Reshaping a nanobody against an FMN-dependent NADH-azoreductase

The target is an FMN-dependent NADH-azoreductase from an unclassified Lentisphaerota bacterium, possibly a single domain of it: MLNVLLLTGSPRPYGCSSSLAEVALEGMREAADIQVERVDAARLENKYRGCSSCYGCQPAKFRCMIHDATARLINRISDFQYIVLATPIYFFNISGQLKACTDRFMALCSYDDQGKVISPLQKIRLAAVVTSEGDAETSGLEVVELWLKWLSDFTGTAPIPILHKGNCCRDAGPAVREEELREKALAFGRSLIQ

The starting binder is a nanobody: QVQLVESGGGVVQPGRSLRLSCAASGSISTFNAMGWYRQAPGKQRELVASIGSSGSSTNYADSVKGRFTISRDNSKNTMYLQMNSLKPEDTAVYYCYAVRPLSGRYYFGPALVYWGQGTQVTVSS

Predicted structure:
């Protein structure tokens, strides 16, 4: 049994990014026995709307010391073998809702005795499902790709695979129902299981 | 390296005040943040308060908000915790901490951590 966190950053349930991620989870379920916990970053309580830069996590080590729902999720991140991030591109980057949550990943990073970055994220496979109204060249996808590269390089995780769908209407559940797109998302999900 | 020394702890009755000090052996202006943890007997340590390098960015545990005030005086290389309206639940060893990044590293990455040795605060009738 593999524990998967689906962390969604859309303010609307059933938006394109959330719907496409559900199909990717179906693909993962075709390849392995998985248990999914769904967390909507837009509905997580944040005391400070992201990281407060208090650095309380550094003495604590791998624990955010702010008392809110986001910290409670961050502090049990090692329960998961997979994290699937699902987000629309808003104004050329991941959604502000998801960013406010993922800013707290700073709590999951520390130095070892030799000054090398260590993180429990190193034992977790991350993947991203990213949607945009425009195509790849005009949406800011490369900004999201660079953000994910820095995240994986800094924390020491494996490279983060991305499923992108452009030209996705914000209320476009129908676009996810296309057979070709659905098969692409299923294949993406199967490919995450190794 | 940098040393942090707490002072101002003691035994007080409920409703009274104490002021803790954390004196640094060097300049505190280089720290990205400083703060206070506490650990009561048999409990996990908890973050009480923190303050950023500018002095304007503060964070408080819900249990102390409105009663405790953190401050820093860079000219004296000292951080303070004013503890008003003390309750028996505030009984703990209080530890100051300070953090700064490794030189030449990411601005908001992990940081070097310095701890004080702790000072006992006991609130009892």
């Amino acid at each position: 049994m593999l524990n998967v966190l689906l962390l969604t950053g859309s303010p609307r349930p059933y938006g394109c990014s959330s719907s496409l991620a559900e199909v990717a989870l179906e693909g993962m379920r075709e390849a392995a026995d998985i248990q999914v916990e769904r967390v909507d970053a837009a509905r997580l309580e944040n005391k400070y709307r992201g990281c407060s830069s208090c650095y309380g996590c550094q003495p604590a080590k791998f624990r955010c010391m702010i008392h809110d729902a986001t910290a409670r999720l961050i502090n049990r991140i090692s329960d998961f073998q997979y994290i699937v991030l699902a987000t629309p591109i808003y104004f050329f980057n991941i959604s502000g809702q998801l960013k406010a949550c993922t800013d707290r990943f700073m709590a999951l990073c520390s130095y070892d005795d030799q000054g090398k970055v260590i993180s429990p994220l190193q034992k977790i496979r991350l993947a991203a499902v990213v949607t945009s109204e425009g195509d790849a060249e005009t949406s800011g996808l490369e900004v999201v790709e660079l953000w994910l590269k820095w995240l994986s390089d800094f924390t020491g995780t494996a490279p983060i695979p991305i499923l992108h769908k452009g030209n996705c209407c914000r209320d476009a559940g129908p676009a996810v129902r296309e057979e070709e797109l659905r098969e692409k998302a299923l294949a993406f999900g199967r490919s995450l299981i190794q | 390296q940098v040393q942090l020394v707490e002072s101002g702890g003691g035994v007080v009755q409920p409703g009274r005040s104490l002021r803790l000090s954390c004196a640094a052996s060097g300049s505190i202006s280089t720290f990205n943040a400083m703060g206070w943890y506490r650990q009561a007997p048999g409990k996990q340590r908890e973050l009480v308060a923190s303050i950023g390098s500018s002095g304007s960015s503060t964070n408080y545990a819900d249990s102390v908000k409105g009663r405790f005030t953190i401050s820093r005086d860079n000219s004296k290389n000292t951080m303070y915790l004013q503890m008003n309206s003390l309750k028996p639940e505030d009984t703990a060893v209080y530890y100051c901490y300070a953090v700064r990044p490794l030189s030449g590293r990411y601005y908001f990455g992990p940081a070097l951590v310095y701890w004080g040795q702790g000072t006992q605060v006991t609130v009892s009738s």

The site centers on a loop and helix spanning the target's K47 to I66, with a second patch around its Y111 and F154. The binder meets it with all three CDR loops and some framework. Numbering is sequential along each chain, not an antibody scheme. Every structure and binding outcome here is predicted by computation, and none is measured. Each variant is compared with the working design, the best so far, which changes only when a variant beats it.

What happens when the binder takes L102H and F108A in CDR3? L102 rests against the target's Y111, and F108 against its S53 and Y55. The pair is predicted to weaken binding. Histidine keeps the Y111 contact, but alanine only grazes the target's M106. Losing the large ring may be the cost, though either swap could be responsible.

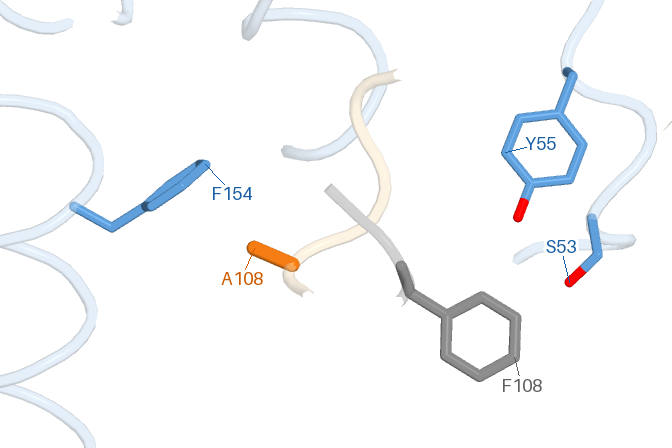
F108A near the target's S53, Y55 and F154, with the old side chain gray, the new one orange and target residues blue. Here and below, any dashes link polar atoms that lie close in one sampled model; only those that persist from model to model count as bonds in the text.

How about Y97F with G109R, both in CDR3? Y97 hydrogen-bonds to the backbone of the target's C54 and touches its P59, while G109 brushes its Y55 and M106. This variant is expected to be a weaker binder. It cannot be placed reliably on the target, so its contacts are unknown. Phenylalanine lacks the bonding hydroxyl, and arginine may crowd a turn suited to glycine.

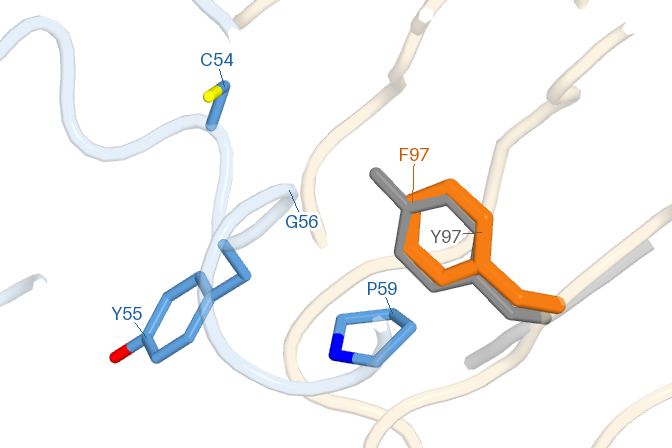
Y97F with the target's C54, Y55, G56 and P59.

What do Y106F and A111W do to the same loop? The binder's Y106 lies against the target's W150 and F154, and A111 touches its Y55 and bonds through the backbone to its Q58. The swaps are predicted to be neutral. Tryptophan spreads across the target's Y55, Q58, M106 and Y111, but F106 makes no lasting contact, and the binder's L102 and P110 give up some of theirs. Gains and losses may cancel.

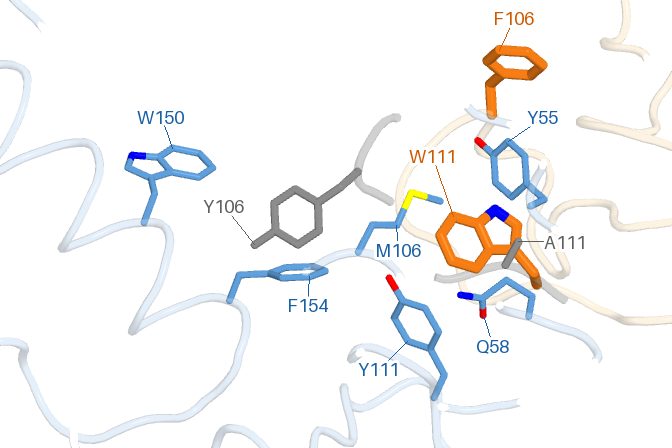
A111W and Y106F with the target's Y55, Q58, M106, Y111, W150 and F154.

Suppose we make S57N in CDR2 and P110N in CDR3? S57 skims the target's S52. P110 nestles among the target's C109, S110, Y111 and F154, with a backbone hydrogen bond to that Y111. The combination is predicted to be deleterious, and no dependable binding geometry emerges. Proline both stiffens a loop and offers a nonpolar ring, so its loss is the likelier cause.

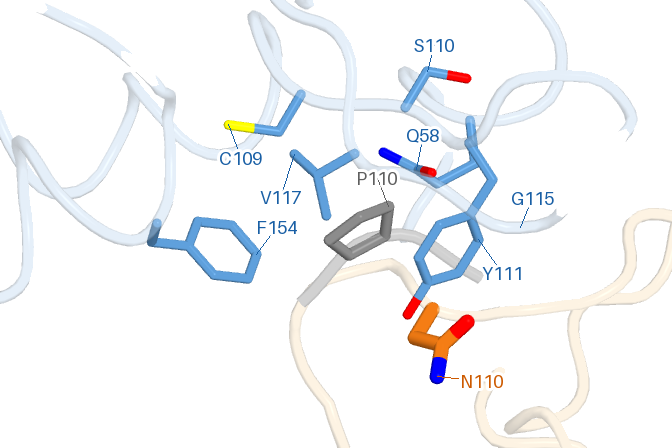
P110N, laid onto the earlier design's pose, with the target's Q58, C109, S110, Y111, G115, V117 and F154.

And Y106R with P110S? Both original binder residues touch the target's F154, with Y106 also reaching its W150 and P110 its C109 to Y111 stretch. These swaps are predicted to be harmful. Again the binder's position is uncertain. Polar replacements may suit this aromatic patch poorly.

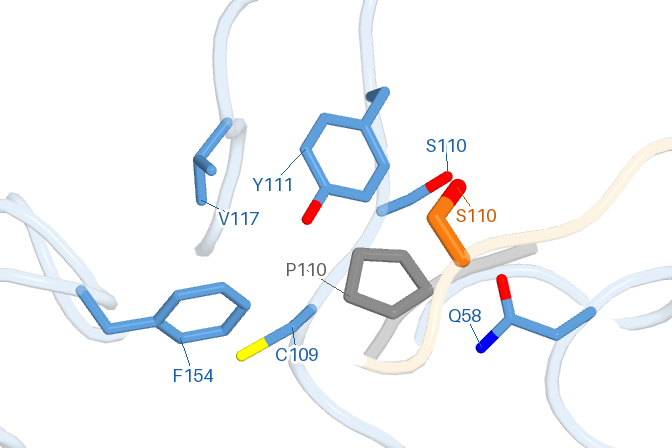
P110S with the target's Q58, C109, S110, Y111, V117 and F154.

What follows from N59H in CDR2 with A111V in CDR3? N59 hydrogen-bonds to and leans on the target's Y48, while A111 meets its Y55 and Q58. The pair is predicted to strengthen binding and joins the working design. Histidine preserves the bond and also reaches the target's I66. Valine settles against the target's Q58 and Y111, as the binder's L102 and Y106 lose contact. Modestly larger side chains may fill space better, though neither swap can claim the gain alone.

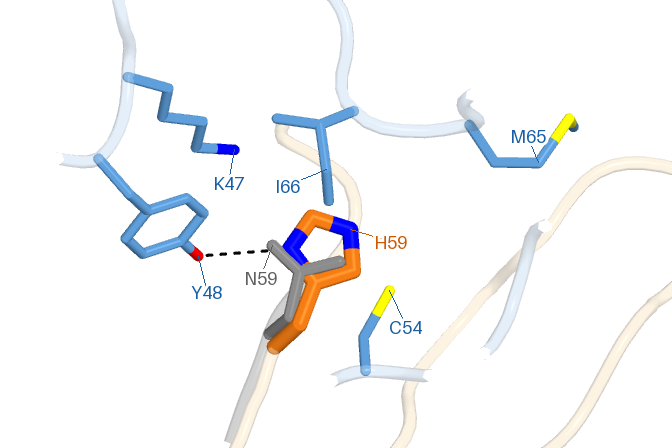
N59H with the target's K47, Y48, C54, M65 and I66.

Now what of Y97W with V99G in CDR3? Y97 bonds to the target's C54 backbone and touches its P59, and V99 sits against its Y55. The result is predicted to be beneficial, and both swaps are carried forward. Tryptophan covers the target's Y55, G56 and P59, glycine makes no consistent contact, and the binder's S50 now bonds to the C54 backbone. The broad indole probably suits this surface, perhaps helped by the room glycine leaves.

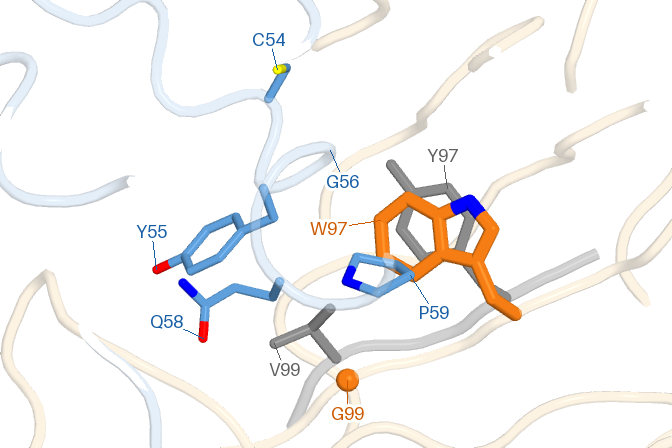
Y97W and V99G with the target's C54, Y55, G56, Q58 and P59.

What if G99V restores that valine, alongside T58V in CDR2? Neither G99 nor T58 has a stable contact with the target. The change is predicted to be harmless, with no gain. Valine 99 returns to the target's Y55, V58 stays unengaged, and contacts elsewhere in CDR3 are traded. This suggests that W97 does not need glycine nearby.

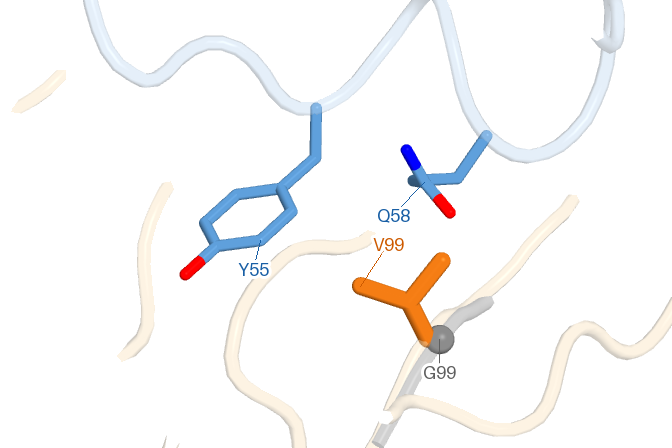
G99V with the target's Y55 and Q58.

How does CDR2 respond to S50V and H59Q? In the working design, S50 hydrogen-bonds to the target's C54 backbone and H59 touches the same cysteine. A weaker binder is expected. Valine touches C54 without the bond, and glutamine bonds to the target's S52. The binder's Y107 and F108 also lose contacts, so the cost may partly lie in a disturbed CDR3.

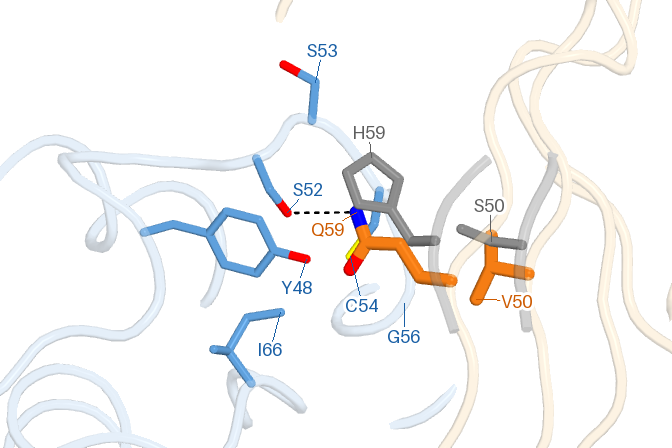
H59Q and S50V with the target's Y48, S52, S53, C54, G56 and I66.

What about Y107W and V111I in CDR3? Y107 hydrogen-bonds to the target's Y111. The binder's V111 currently touches the target's Y55 and Q58, with a backbone bond to the latter. These are predicted to be neutral. Isoleucine reproduces valine's contacts, as suits a similar branched side chain. Tryptophan only grazes the target's Y55, but the binder's Y106 regains the target's W150 and F154, perhaps offsetting the lost bond.

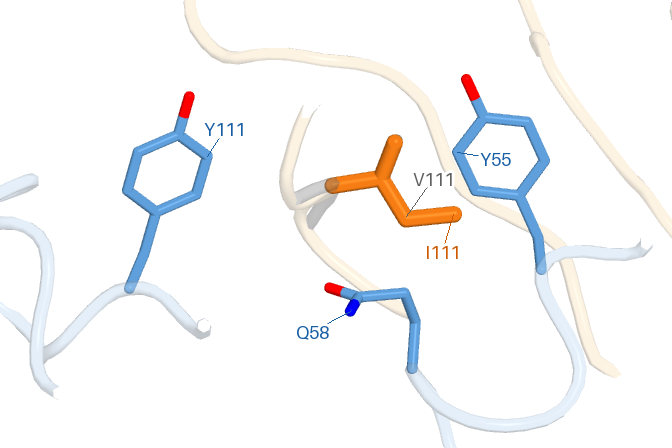
V111I with the target's Y55, Q58 and Y111.

Where do S50K in CDR2 and L112V in CDR3 take us? S50 bonds to the target's C54 backbone, and L112 hardly reaches the target's Y111. The pair is predicted to weaken binding greatly. Lysine touches the target's C54 and bonds to its S53 backbone, but the binder's W97 loses the target's G56, and V112 is unengaged. A long, charged side chain may be hard to accommodate at position 50.

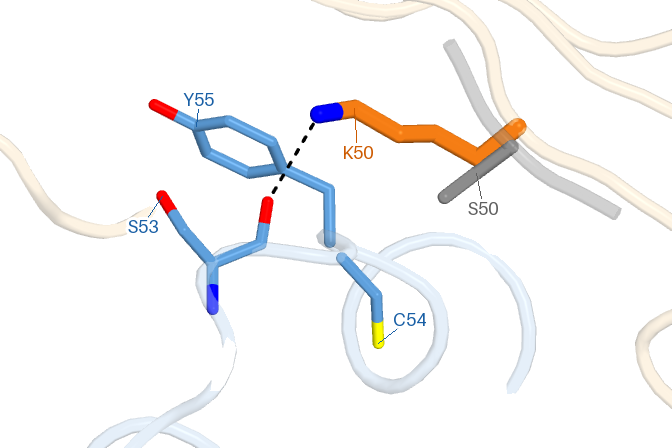
S50K with the target's S53, C54 and Y55.

And if the swaps are S50P and G99V? Serine again starts with its bond to the target's C54 backbone, and glycine with no lasting contact. This variant is expected to be a stronger binder, and it becomes the working design. The nanobody shifts on the target: proline rests on C54, valine meets Y55, and the binder's T58 gains a backbone bond to the target's Y48. Since G99V was part of a neutral pair earlier, proline is the likelier contributor, perhaps by shaping CDR2, but it is not tested alone.

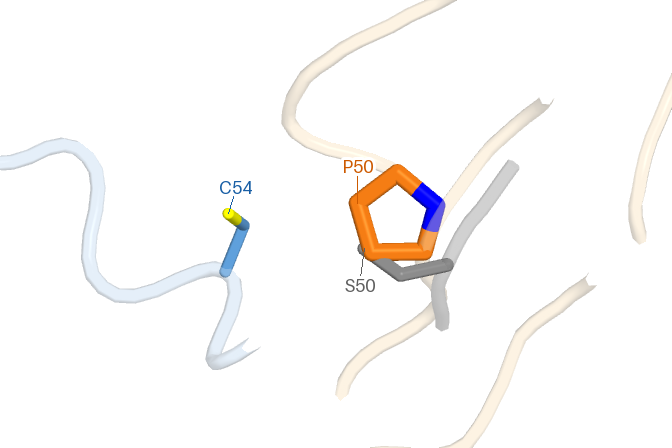
S50P with the target's C54.

In this arrangement, what do T58V and F108S do? T58 makes that backbone bond to the target's Y48, and F108 now touches its F154. The prediction is a neutral change. Valine keeps the bond, which needs no particular side chain, and adds contact with the target's S52 and C54, while serine falls out of contact. Either the effects balance or both matter little here.

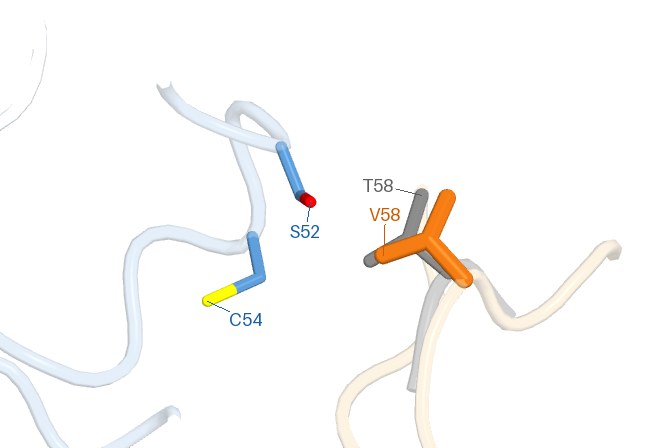
T58V with the target's S52 and C54.

What comes of P110I and L112I in CDR3? P110 now lies against the target's Y111 and G115, and L112 has no regular partner. Together they are predicted to be harmful. I110 touches the target's Y111 and F154, I112 stays unengaged, and the binder's V111 moves from the target's Y111 to its Y55. Nonpolar bulk may be no substitute for proline's constraint on the backbone.

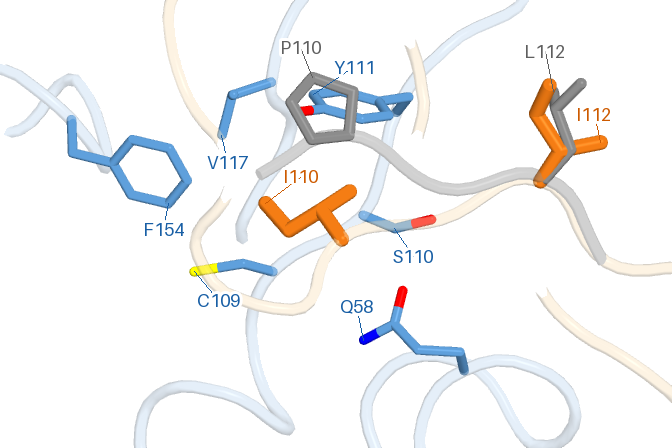
P110I and L112I, with the old binder laid onto the new pose, and the target's Q58, C109, S110, Y111, V117 and F154.

What happens when H59N and V111A restore the starting residues? H59 bonds to the target's Y48 and touches its I66, while V111 meets its Q58 and Y111. The reversal is predicted to be deleterious. Asparagine keeps I66 but loses the Y48 bond, and alanine returns to the target's Y55 and a backbone bond with Q58. This supports the value of histidine and valine as a pair, without separating them.

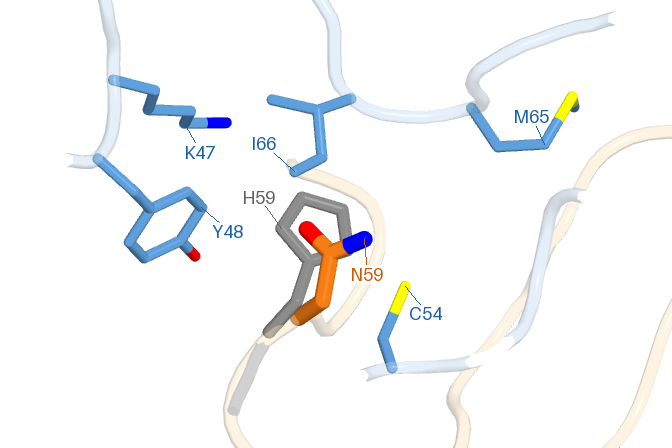
H59N with the target's K47, Y48, C54, M65 and I66.

How does the binder fare with P50E and P110R? P50 touches the target's C54, and P110 its Y111 and G115. It is expected to be a much weaker binder. Both new residues keep those contacts, and arginine adds the target's F154 and a bond to its G115 backbone, but the binder's T58 loses its bond to the target's Y48. Neither charge finds a salt bridge, so shedding water may cost more than the contacts repay.

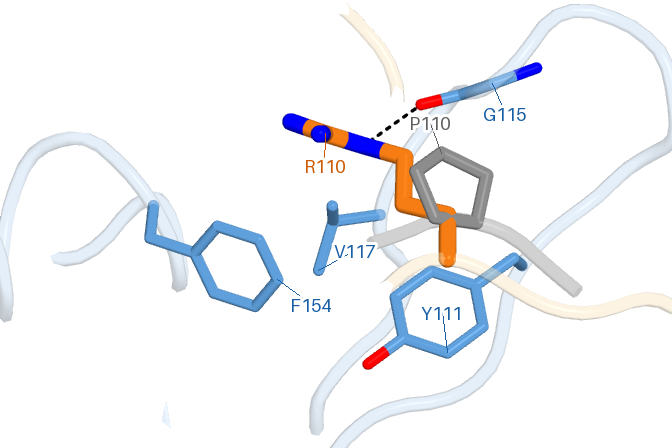
P110R with the target's Y111, G115, V117 and F154.

What about P50V and P110F at the same positions? The prolines start, as before, against the target's C54 and its Y111 and G115. These swaps are predicted to be very harmful. Valine keeps C54, and phenylalanine extends to the target's V117 and F154. Yet the binder's T58 again loses its bond, and W97 leaves the target's Y55. With no charge introduced, lost backbone shape is a plausible explanation common to both variants.

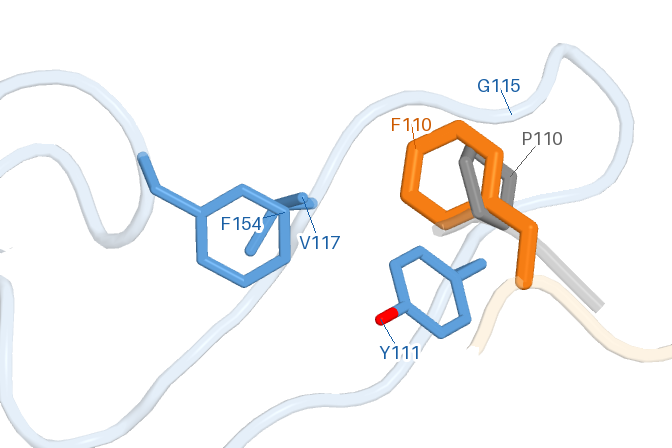
P110F with the target's Y111, G115, V117 and F154.

What do P110Y and V111Y make of CDR3? Both original binder residues touch the target's Y111, with P110 also meeting its G115 and V111 its Q58. The pair is predicted to weaken binding. Tyrosine 110 keeps proline's partners, and the tyrosine at binder position 111 lies against the target's Y55 and Q58. The contacts do little to explain the decline, though proline is once more missing.

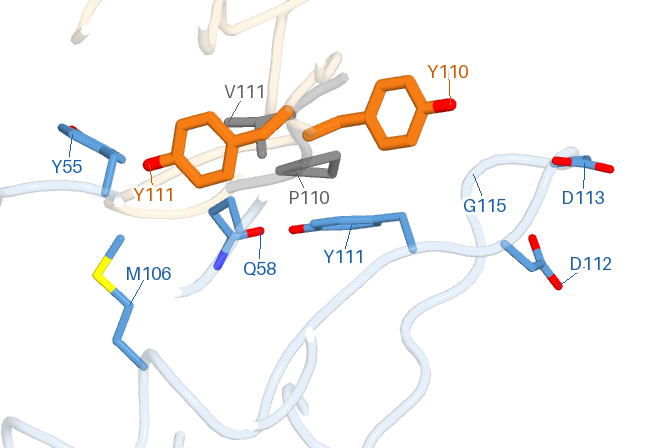
V111Y and P110Y with the target's Y55, Q58, M106, Y111, D112, D113 and G115.

The best design overall carries S50P, N59H, Y97W and A111V, with V99 restored. It has a confidently modelled interface and is expected to be a far stronger binder than the start: QVQLVESGGGVVQPGRSLRLSCAASGSISTFNAMGWYRQAPGKQRELVAPIGSSGSSTHYADSVKGRFTISRDNSKNTMYLQMNSLKPEDTAVYYCWAVRPLSGRYYFGPVLVYWGQGTQVTVSS

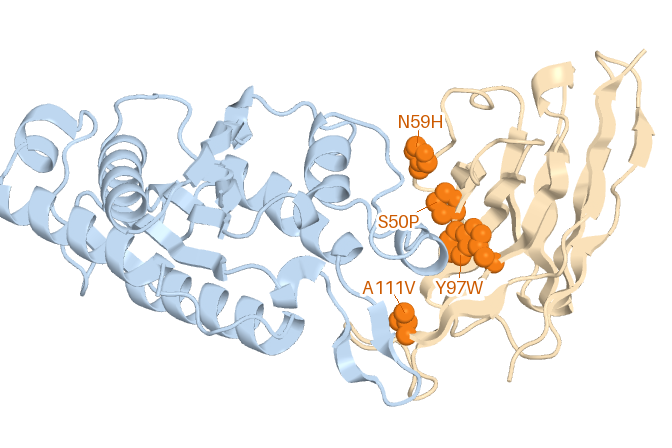
The whole final complex, with the target pale blue, the binder pale orange and side chains that differ from the start as orange spheres.

So what does this target want? The predictions favor covering its Y55, G56 and P59 with a broad aromatic at binder position 97. Around it, the binder's N32, A33 and V99 meet Y55, while its Y37, L47, V113 and W115 provide a largely nonpolar face for the target's Q58, P59 and M65. Polar anchors complete the fit: the binder's N32 bonds to the target's Y55, Y37 to the G56 backbone, H59 and the T58 backbone to Y48, and D62 pairs with K47.

The predictions also favor compact proline at binder position 50, against the target's C54, proline at 110, against its Y111 and G115, and a branched nonpolar residue at binder position 111. Positions 58 and 99 look more forgiving. They argue against charge or valine at 50 and against replacing P110, since every such variant is predicted to weaken binding, even when contacts are gained. Because the swaps all come in pairs, these single-position preferences remain inferences.